Biochemist: The target is Docking protein 2-like from Cynoglossus semilaevis, possibly just one domain of it.

Target sequence: MEEDIRKQGILYLQQQQTFGKKWKRMWSVLFRENTCSISRLEFFECKDGGAMDKGPRKQQEHRKVIRLSNCIRVSEVDVNGCPKDTGSFLVETTEKMYVFAADRNQVGDWIHKLCEIAFPFLPPQKNLLQLTKCNNTR

Starting minibinder: NSKMRILFLINKLIQYLDNEPEIKERLMEIYEKFMSGDSSASKELKKVLKYIKKNRKKFSKEMLKIMKFAMKVVKASQ

Co-folded model of the target and the binder:
Amino acid sequence: MEEDIRKQGILYLQQQQTFGKKWKRMWSVLFRENTCSISRLEFFECKDGGAMDKGPRKQQEHRKVIRLSNCIRVSEVDVNGCPKDTGSFLVETTEKMYVFAADRNQVGDWIHKLCEIAFPFLPPQKNLLQLTKCNNTR
Amino acid sequence: NSKMRILFLINKLIQYLDNEPEIKERLMEIYEKFMSGDSSASKELKKVLKYIKKNRKKFSKEMLKIMKFAMKVVKASQ
């Protein structure tokens, strides 16, 4: 069965801590749906040295999945403490909200590709990016 | 911001409505009214959301969760 990968790369996932927030480096893969699998963003923690540091068993045990079928919002956001040279965006589902950071030059493409899959009726152009931009720091 | 959340939620609701073409078409019309700034869009959306709630047996649990989010956002925007 052929998987349809739309984008992959490093995302930093914001983690809630008792006394602050922390960013975890995640190898992330965005899949489009096919007849045997759902559309989803899969991601797992990776150390410096890239995604190839992990064996198949470790990837499976620590893999996290966001199903795009229940994704209800993707939006660029401004958050404090982002990794150097990154921009932030959120992915909200009916169950949880995730805050990611990506290289600043990749944020728009991540948002665009996520929205193409999760929200097929939204405009596919720069107008969509303008609609997803953060206007406030709320 | 609330308008943007409503647009995302309408988009998601439409994805669950292949078996309900009349509701699907109605939501597509409401979506365009939100895009154009038509003030009637919120009231029309509420009517559709109330119909879904009243007829919950026809709809999946996931769609009902999305409907609840949409109702909450629409009410907060008034």

Structural biologist: All the structures and binding outcomes here are computed predictions, not measurements.

Biochemist: What does K12D do to the starting design?

Structural biologist: The modelled interface deteriorates severely. In the template, our best design so far, Lys12 on the binder's first helix hydrogen-bonds to the backbone of target Leu68, Cys71 and Ala118, and lies against Ser69 and Phe119. A lysine's long, positively charged side chain suits a cluster of backbone oxygens. Aspartate is short and negative, so it probably can't replace those bonds, and the model finds no reliable placement for the binder.

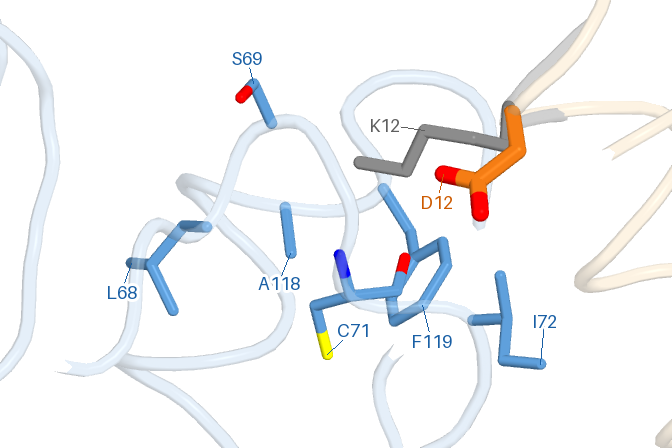
K12D laid onto the earlier design's pose near target Leu68, Cys71 and Ala118, with the old side chain gray, the new one orange and target residues blue. Each close-up shows one of several predicted models, with close polar atoms joined by dashes; the text goes by what most predictions agree on, which may be fewer bonds.

Biochemist: And Q15I, a turn further along that helix?

Structural biologist: That is predicted to diminish binding greatly. The binder's Gln15 hydrogen-bonds to the backbone of target Ala118 while resting against Pro120 and Phe121. Isoleucine is hydrophobic enough for those rings, but its side chain cannot donate a hydrogen bond, which may be why the docking becomes uncertain.

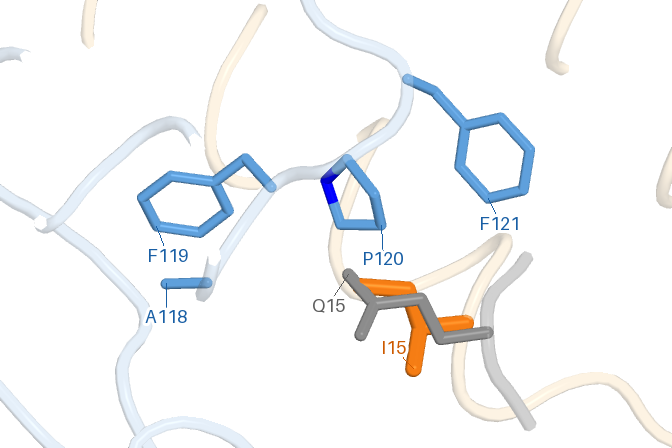
Q15I beside target Ala118, Pro120 and Phe121.

Biochemist: How about I14V+Q15E?

Structural biologist: It's a much poorer predicted binder. Binder Val14 still meets target Phe121, as Ile14 does, but Glu15 loses the bond to Ala118 and only grazes that loop. The binder's Lys12 also loses its bond to target Cys71, although its Asn11 gains one to the Phe121 backbone. I suspect the glutamate, which has glutamine's shape without its hydrogen-bond donor, but the two mutations aren't separated here.

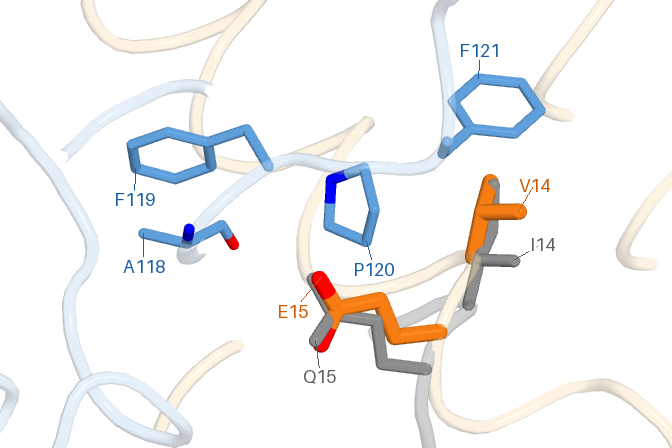
I14V+Q15E against the target loop from Ala118 to Phe121.

Biochemist: What happens with M4L+Q15N?

Structural biologist: By the model, it's far less likely to bind. The template's Met4 touches target Leu131, and with both mutations there is no dependable pose to compare. Asparagine keeps the amide of Gln15 but is one carbon shorter, so it may fall short of the target's Ala118. The branched leucine at position 4 could also contribute.

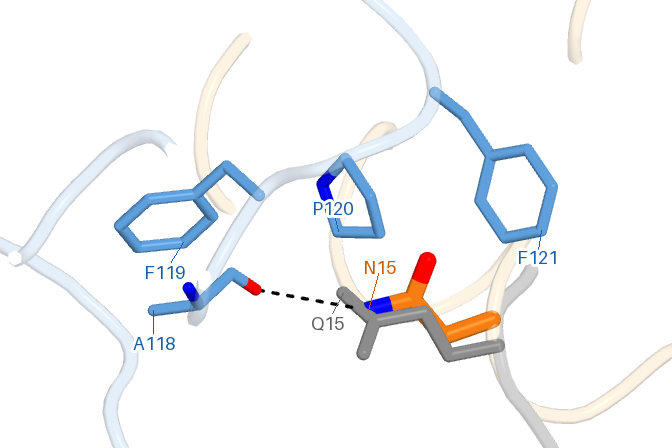
The Q15N mutation of this pair, near target Ala118, Pro120 and Phe121.

Biochemist: What about N11L?

Structural biologist: Predicted binding drops sharply. Binder Asn11 sits against target Phe119 and Phe121 and hydrogen-bonds to the Phe119 backbone. Those aromatic neighbours might seem to invite leucine, yet the model can't settle on a complex. I infer that this spot, so close to the target's backbone, has little room for a bulkier hydrophobic group.

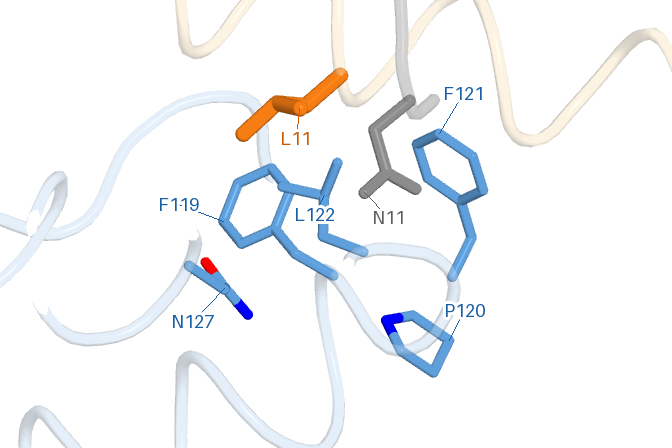
N11L next to target Phe119, Phe121 and Leu122.

Biochemist: How does R5W+F8A fare?

Structural biologist: The modelled interface deteriorates. Binder Trp5 removes the like-charge pairing of Arg5 with target Arg73, stays against that residue and bonds to the Ile72 backbone. But Ala8 keeps only target Phe119, where Phe8 also reaches Arg73 and Leu122. The binder adds contacts with target Ser69 and Leu122 elsewhere, while its Ile14 leaves Phe121. Alanine may leave a gap, though either mutation could be responsible.

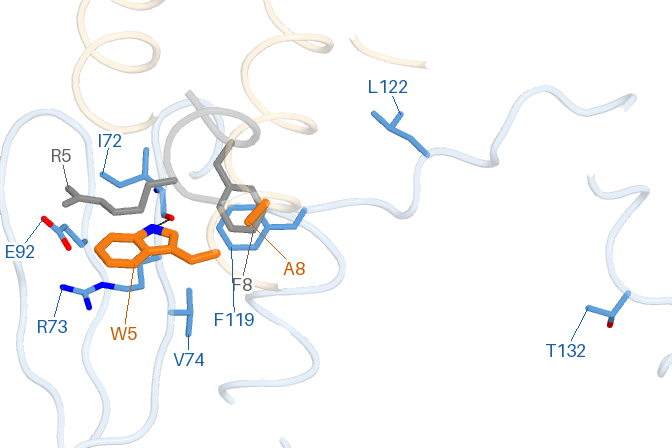
R5W+F8A near target Ile72, Arg73, Phe119 and Leu122.

Biochemist: And F8I+Y16L?

Structural biologist: This design is much less likely to bind, according to the model, and its position on the target is unresolved. Leucine lacks the hydroxyl of binder Tyr16, a residue that hydrogen-bonds to the backbone of target Ser69. Isoleucine branches close to the helix and has less reach than Phe8. Either change could matter, or both.

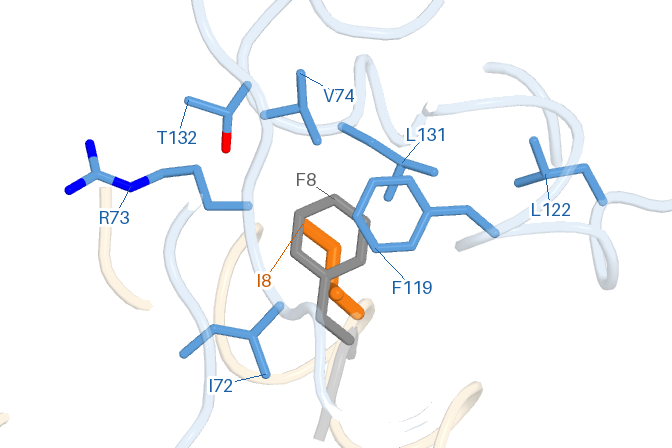
The F8I mutation of this pair, near target Arg73, Phe119 and Leu122.

Biochemist: What does K12M give?

Structural biologist: A far poorer predicted binder, with no trustworthy pose. Methionine is nearly as long as lysine and could plausibly lie along target Phe119, but it has no charged tip for the backbone of Leu68, Cys71 and Ala118. Taken with the aspartate result, this suggests binder position 12 needs the amino group as well as the length.

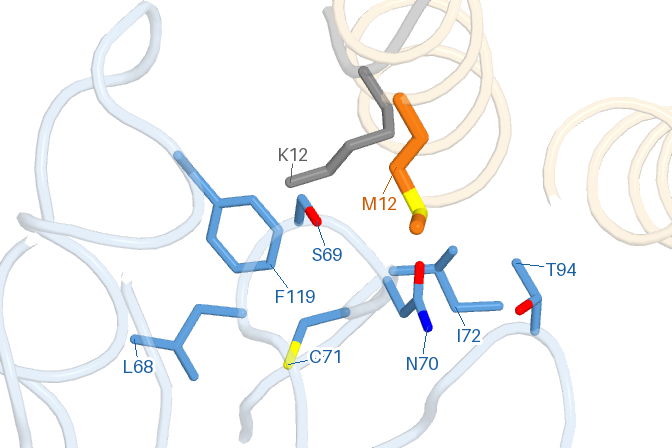
K12M among target Leu68, Ser69, Cys71 and Phe119.

Biochemist: Where does I14R take us?

Structural biologist: The modelled interface deteriorates drastically. Binder Ile14 offers a hydrophobic surface to the ring of target Phe121. Arginine can stack on aromatic rings, but here no convincing complex emerges, perhaps because its charge is costly to bury. We still have the starting design as the template.

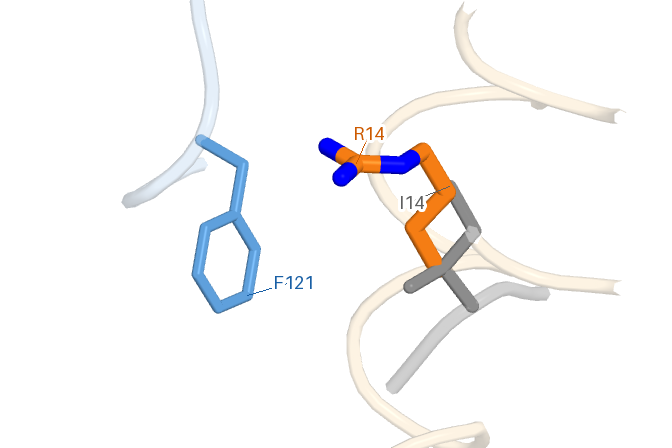
I14R beside target Phe121.

Biochemist: On the binder's second helix, what does Y31L do?

Structural biologist: It's predicted to boost binding, and it becomes the template. Tyr31 contacts target Leu122, whereas Leu31 settles against Phe121. The binder's Met28 now reaches Phe121 too, and its Asn11 gains a hydrogen bond to that residue's backbone. The smaller, purely hydrophobic leucine seems to let the two helices close around the target's ring.

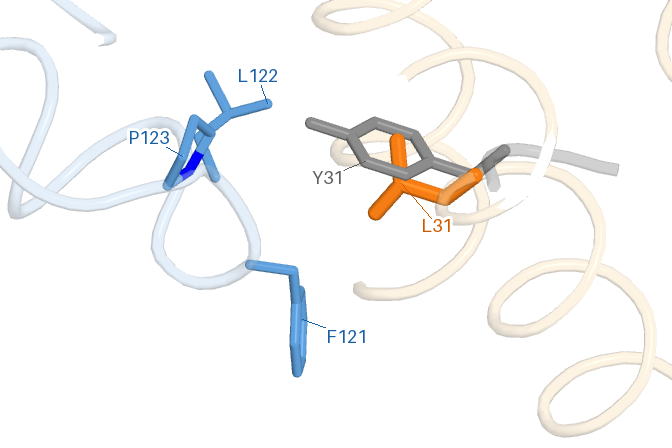
Y31L with target Phe121, Leu122 and Pro123.

Biochemist: With Leu31 in place, how does F8Q do?

Structural biologist: The modelled interface improves, so Gln8 is carried forward. In this template, binder Phe8 touches target Arg73, Val74, Cys115, Phe119 and Leu122. Glutamine retains only the packing with Phe119, but it hydrogen-bonds to the Val74 backbone, while the binder's Asn11 picks up Leu122. A well-placed polar bond to the target's strand appears to be worth more here than the ring's broad contact.

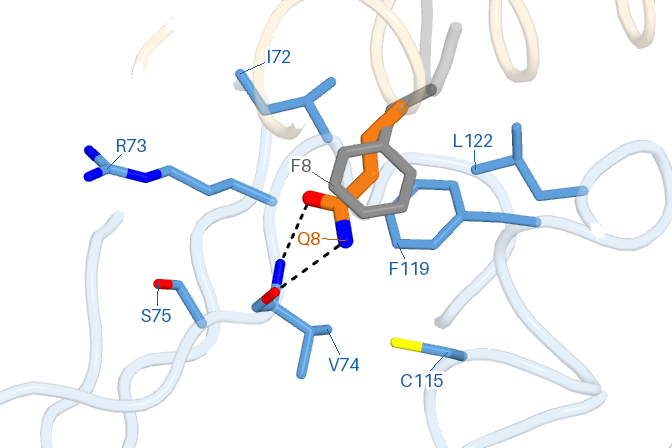
F8Q near target Arg73, Val74, Cys115 and Phe119.

Biochemist: What about K46M, on the third helix?

Structural biologist: Predicted binding is essentially unchanged. Neither lysine nor methionine at this binder position makes lasting contact with the target, so removing the charge presumably has little to act on. The template keeps Lys46.

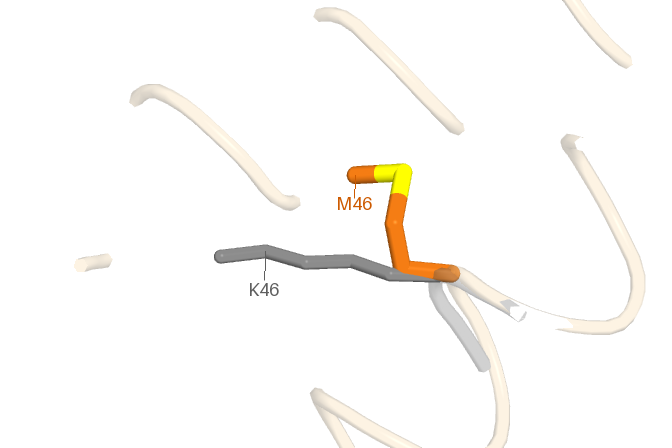
K46M, with no target residue close enough to be drawn.

Biochemist: And L7I?

Structural biologist: It's about as likely to bind as the template, by the model. Binder Leu7 only brushes target Leu122, and isoleucine makes firmer contact with it. Trading one hydrophobic isomer for another apparently changes too little to matter, and Leu7 stays.

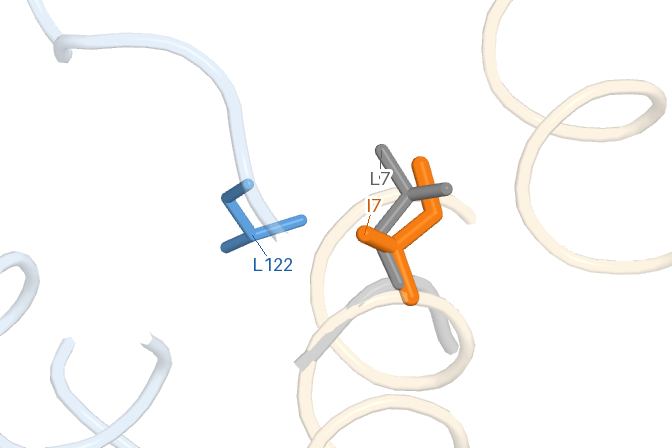
L7I next to target Leu122.

Biochemist: What happens with L31R?

Structural biologist: That is predicted to diminish binding steeply. The template's Leu31 nestles against both Phe121 and Leu122 of the target. Arginine trades that packing for a hydrogen bond to the Phe121 backbone, and binder Met28 loses hold of the ring. Even a new bond from binder Lys12 to target Ser69 doesn't compensate. As at position 14, a charge seems ill suited to this hydrophobic patch.

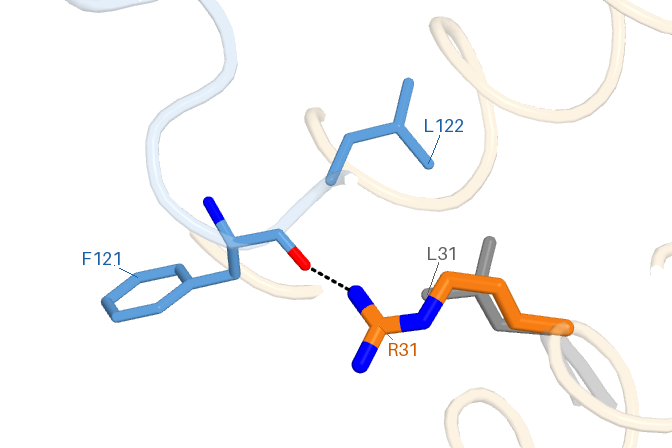
L31R beside target Phe121 and Leu122.

Biochemist: How does K3F+N11S turn out?

Structural biologist: It's a better predicted binder, and both mutations enter the template. Binder Lys3 hardly reaches target Asn135, while Phe3 rests on Thr132. Ser11 keeps asparagine's bond to the target's Phe121 backbone and its contacts with Phe119 and Leu122, giving up the packing against Phe121. Binder Met4, Leu7 and Lys12 also gain contacts with target Gln125, Leu128 and Cys71, respectively. A smaller residue at 11 may let the helix sit closer while Phe3 extends the interface, but I can't divide the credit.

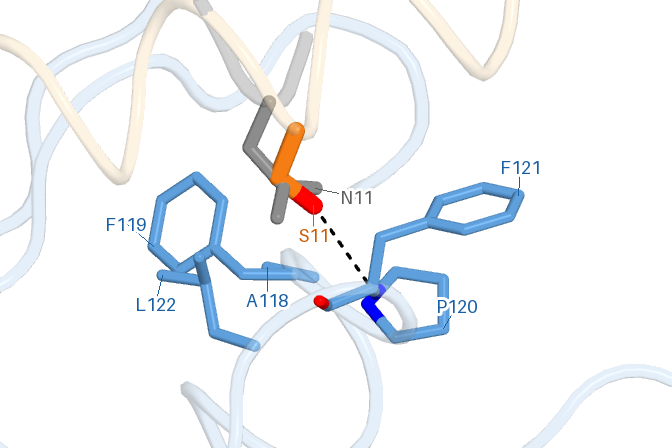
The N11S mutation of this pair, near target Phe119, Phe121 and Leu122.

Biochemist: What does S11A do from there?

Structural biologist: The modelled interface holds about level. Alanine still touches target Phe119 and Leu122 but loses the bond to the Phe121 backbone. Binder Gln8 gains contact with Leu122, and binder Leu31 slips off Phe121. So small size probably matters more at position 11 than the hydrogen bond, which also fits the leucine result. Ser11 remains in the template.

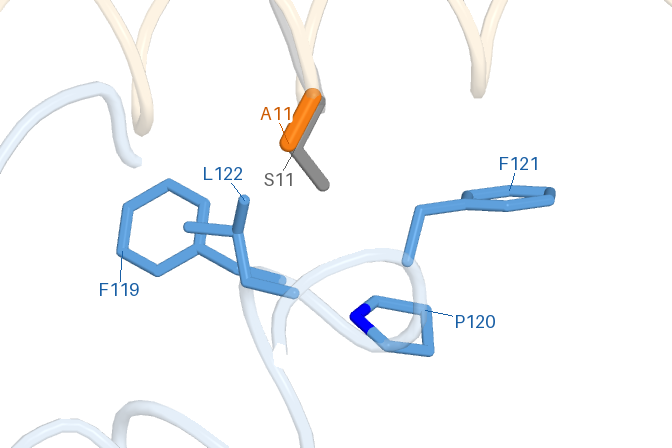
S11A against target Phe119, Phe121 and Leu122.

Biochemist: And K65E, on the fourth helix?

Structural biologist: It makes no real difference to predicted binding. Binder Lys65 touches target Thr94 and forms a salt bridge with Glu95. Glutamate keeps the Thr94 contact and loses the bridge, but the binder's Glu62 also stops sitting near the like charge of Glu95. Those effects may cancel, or the bridge may simply contribute little. The template retains lysine.

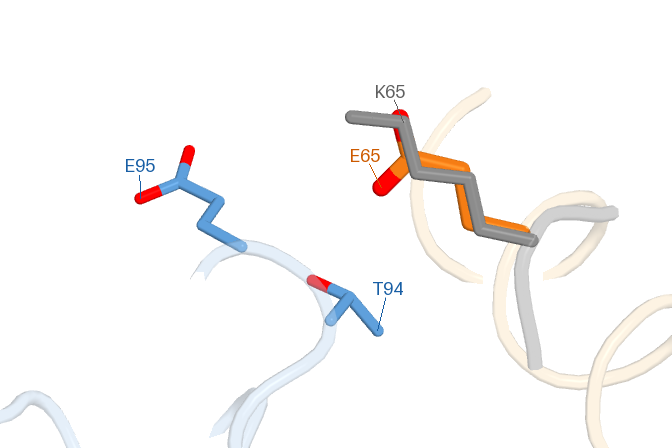
K65E near target Thr94 and Glu95.

Biochemist: What comes of Q8G+S11F?

Structural biologist: The design is far less likely to bind, by the model, and the binder shifts. Gly8 loses the bond to target Val74 and only skims Ile72 and Phe119. Phe11 leaves the target's Phe119, Phe121 and Leu122 for Leu128. Binder Met4 loses target Gln125 and Leu128, and binder Leu7 swaps Leu122 for Leu131. The ring probably overfills position 11, and glycine tends to destabilize helices, though their effects can't be told apart.

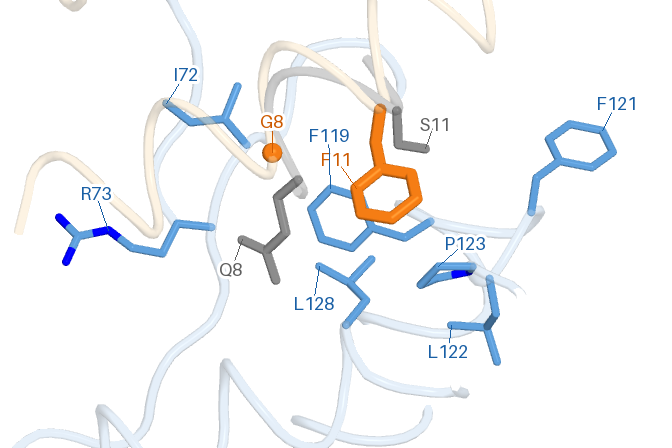
Q8G+S11F among target Ile72, Phe119, Phe121, Leu122 and Leu128.

Biochemist: How about I14M+I66T?

Structural biologist: It's a comparable predicted binder, so neither mutation is kept. Binder Met14 lies against target Phe121 as isoleucine does, consistent with a hydrophobic residue suiting that spot. Binder position 66 stays at the fringe of target Ile72 and Thr94 with either side chain. Elsewhere, the binder's Lys24 gains Phe121 as its Leu31 loses it, and its Lys12 adds a bond to target Ser69, with no net benefit.

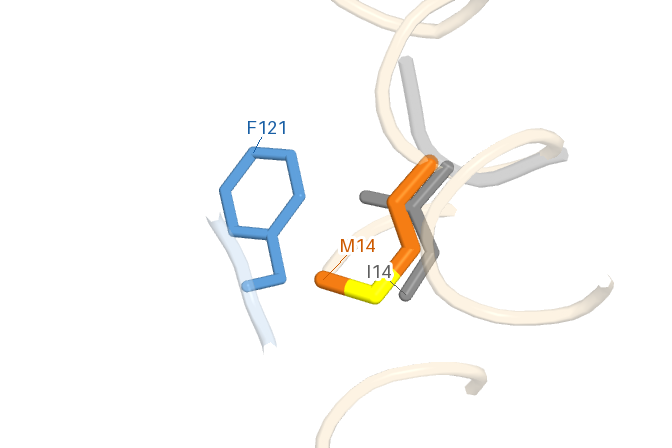
The I14M mutation of this pair, beside target Phe121.

Biochemist: Which design is best overall?

Structural biologist: The one carrying K3F+F8Q+N11S+Y31L. It's a far better predicted binder than the starting design, and the model is confident in its interface.

Its sequence is: NSFMRILQLISKLIQYLDNEPEIKERLMEILEKFMSGDSSASKELKKVLKYIKKNRKKFSKEMLKIMKFAMKVVKASQ

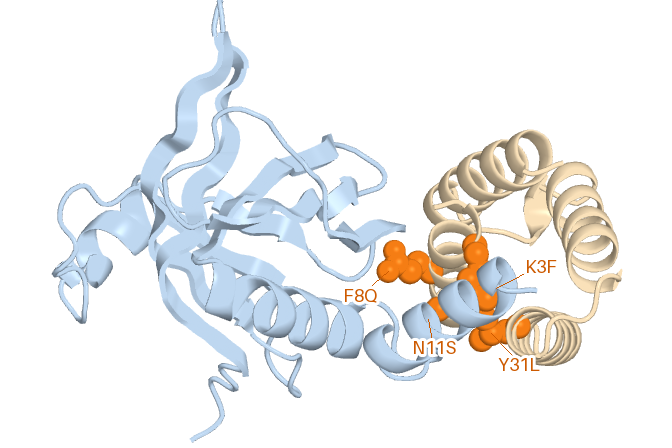
The whole final complex, with the target pale blue, the binder pale orange and side chains that differ from the start as orange spheres.

Biochemist: So what does this target want from a binder?

Structural biologist: The predictions favor a first helix that hydrogen-bonds to the target's backbone. That means binder Lys12 for target Leu68, Cys71 and Ala118, Gln15 for Ala118, and Gln8 for Val74. Binder Tyr16 bonds to target Ser69 as well, though it is never changed alone. Position 11 does best with something small, serine or alanine.

They also favor hydrophobic side chains around target Phe121 and Leu122: isoleucine or methionine at binder position 14, and leucine at 31, supported by Met28. Binder Phe3, Met4, Leu7 and Met35 cover the target's helix from Gln125 to Thr132, while Leu9 and Phe69 meet target Ile72, although their individual contributions are unresolved. Binder positions 46, 65 and 66 tolerate the substitutions tried.

The predictions argue against giving up Lys12 or Gln15, putting a bulky hydrophobic residue at 11, or placing arginine at 14 or 31. Alanine, glycine and isoleucine at 8 also look unfavorable, though each appears only alongside another mutation.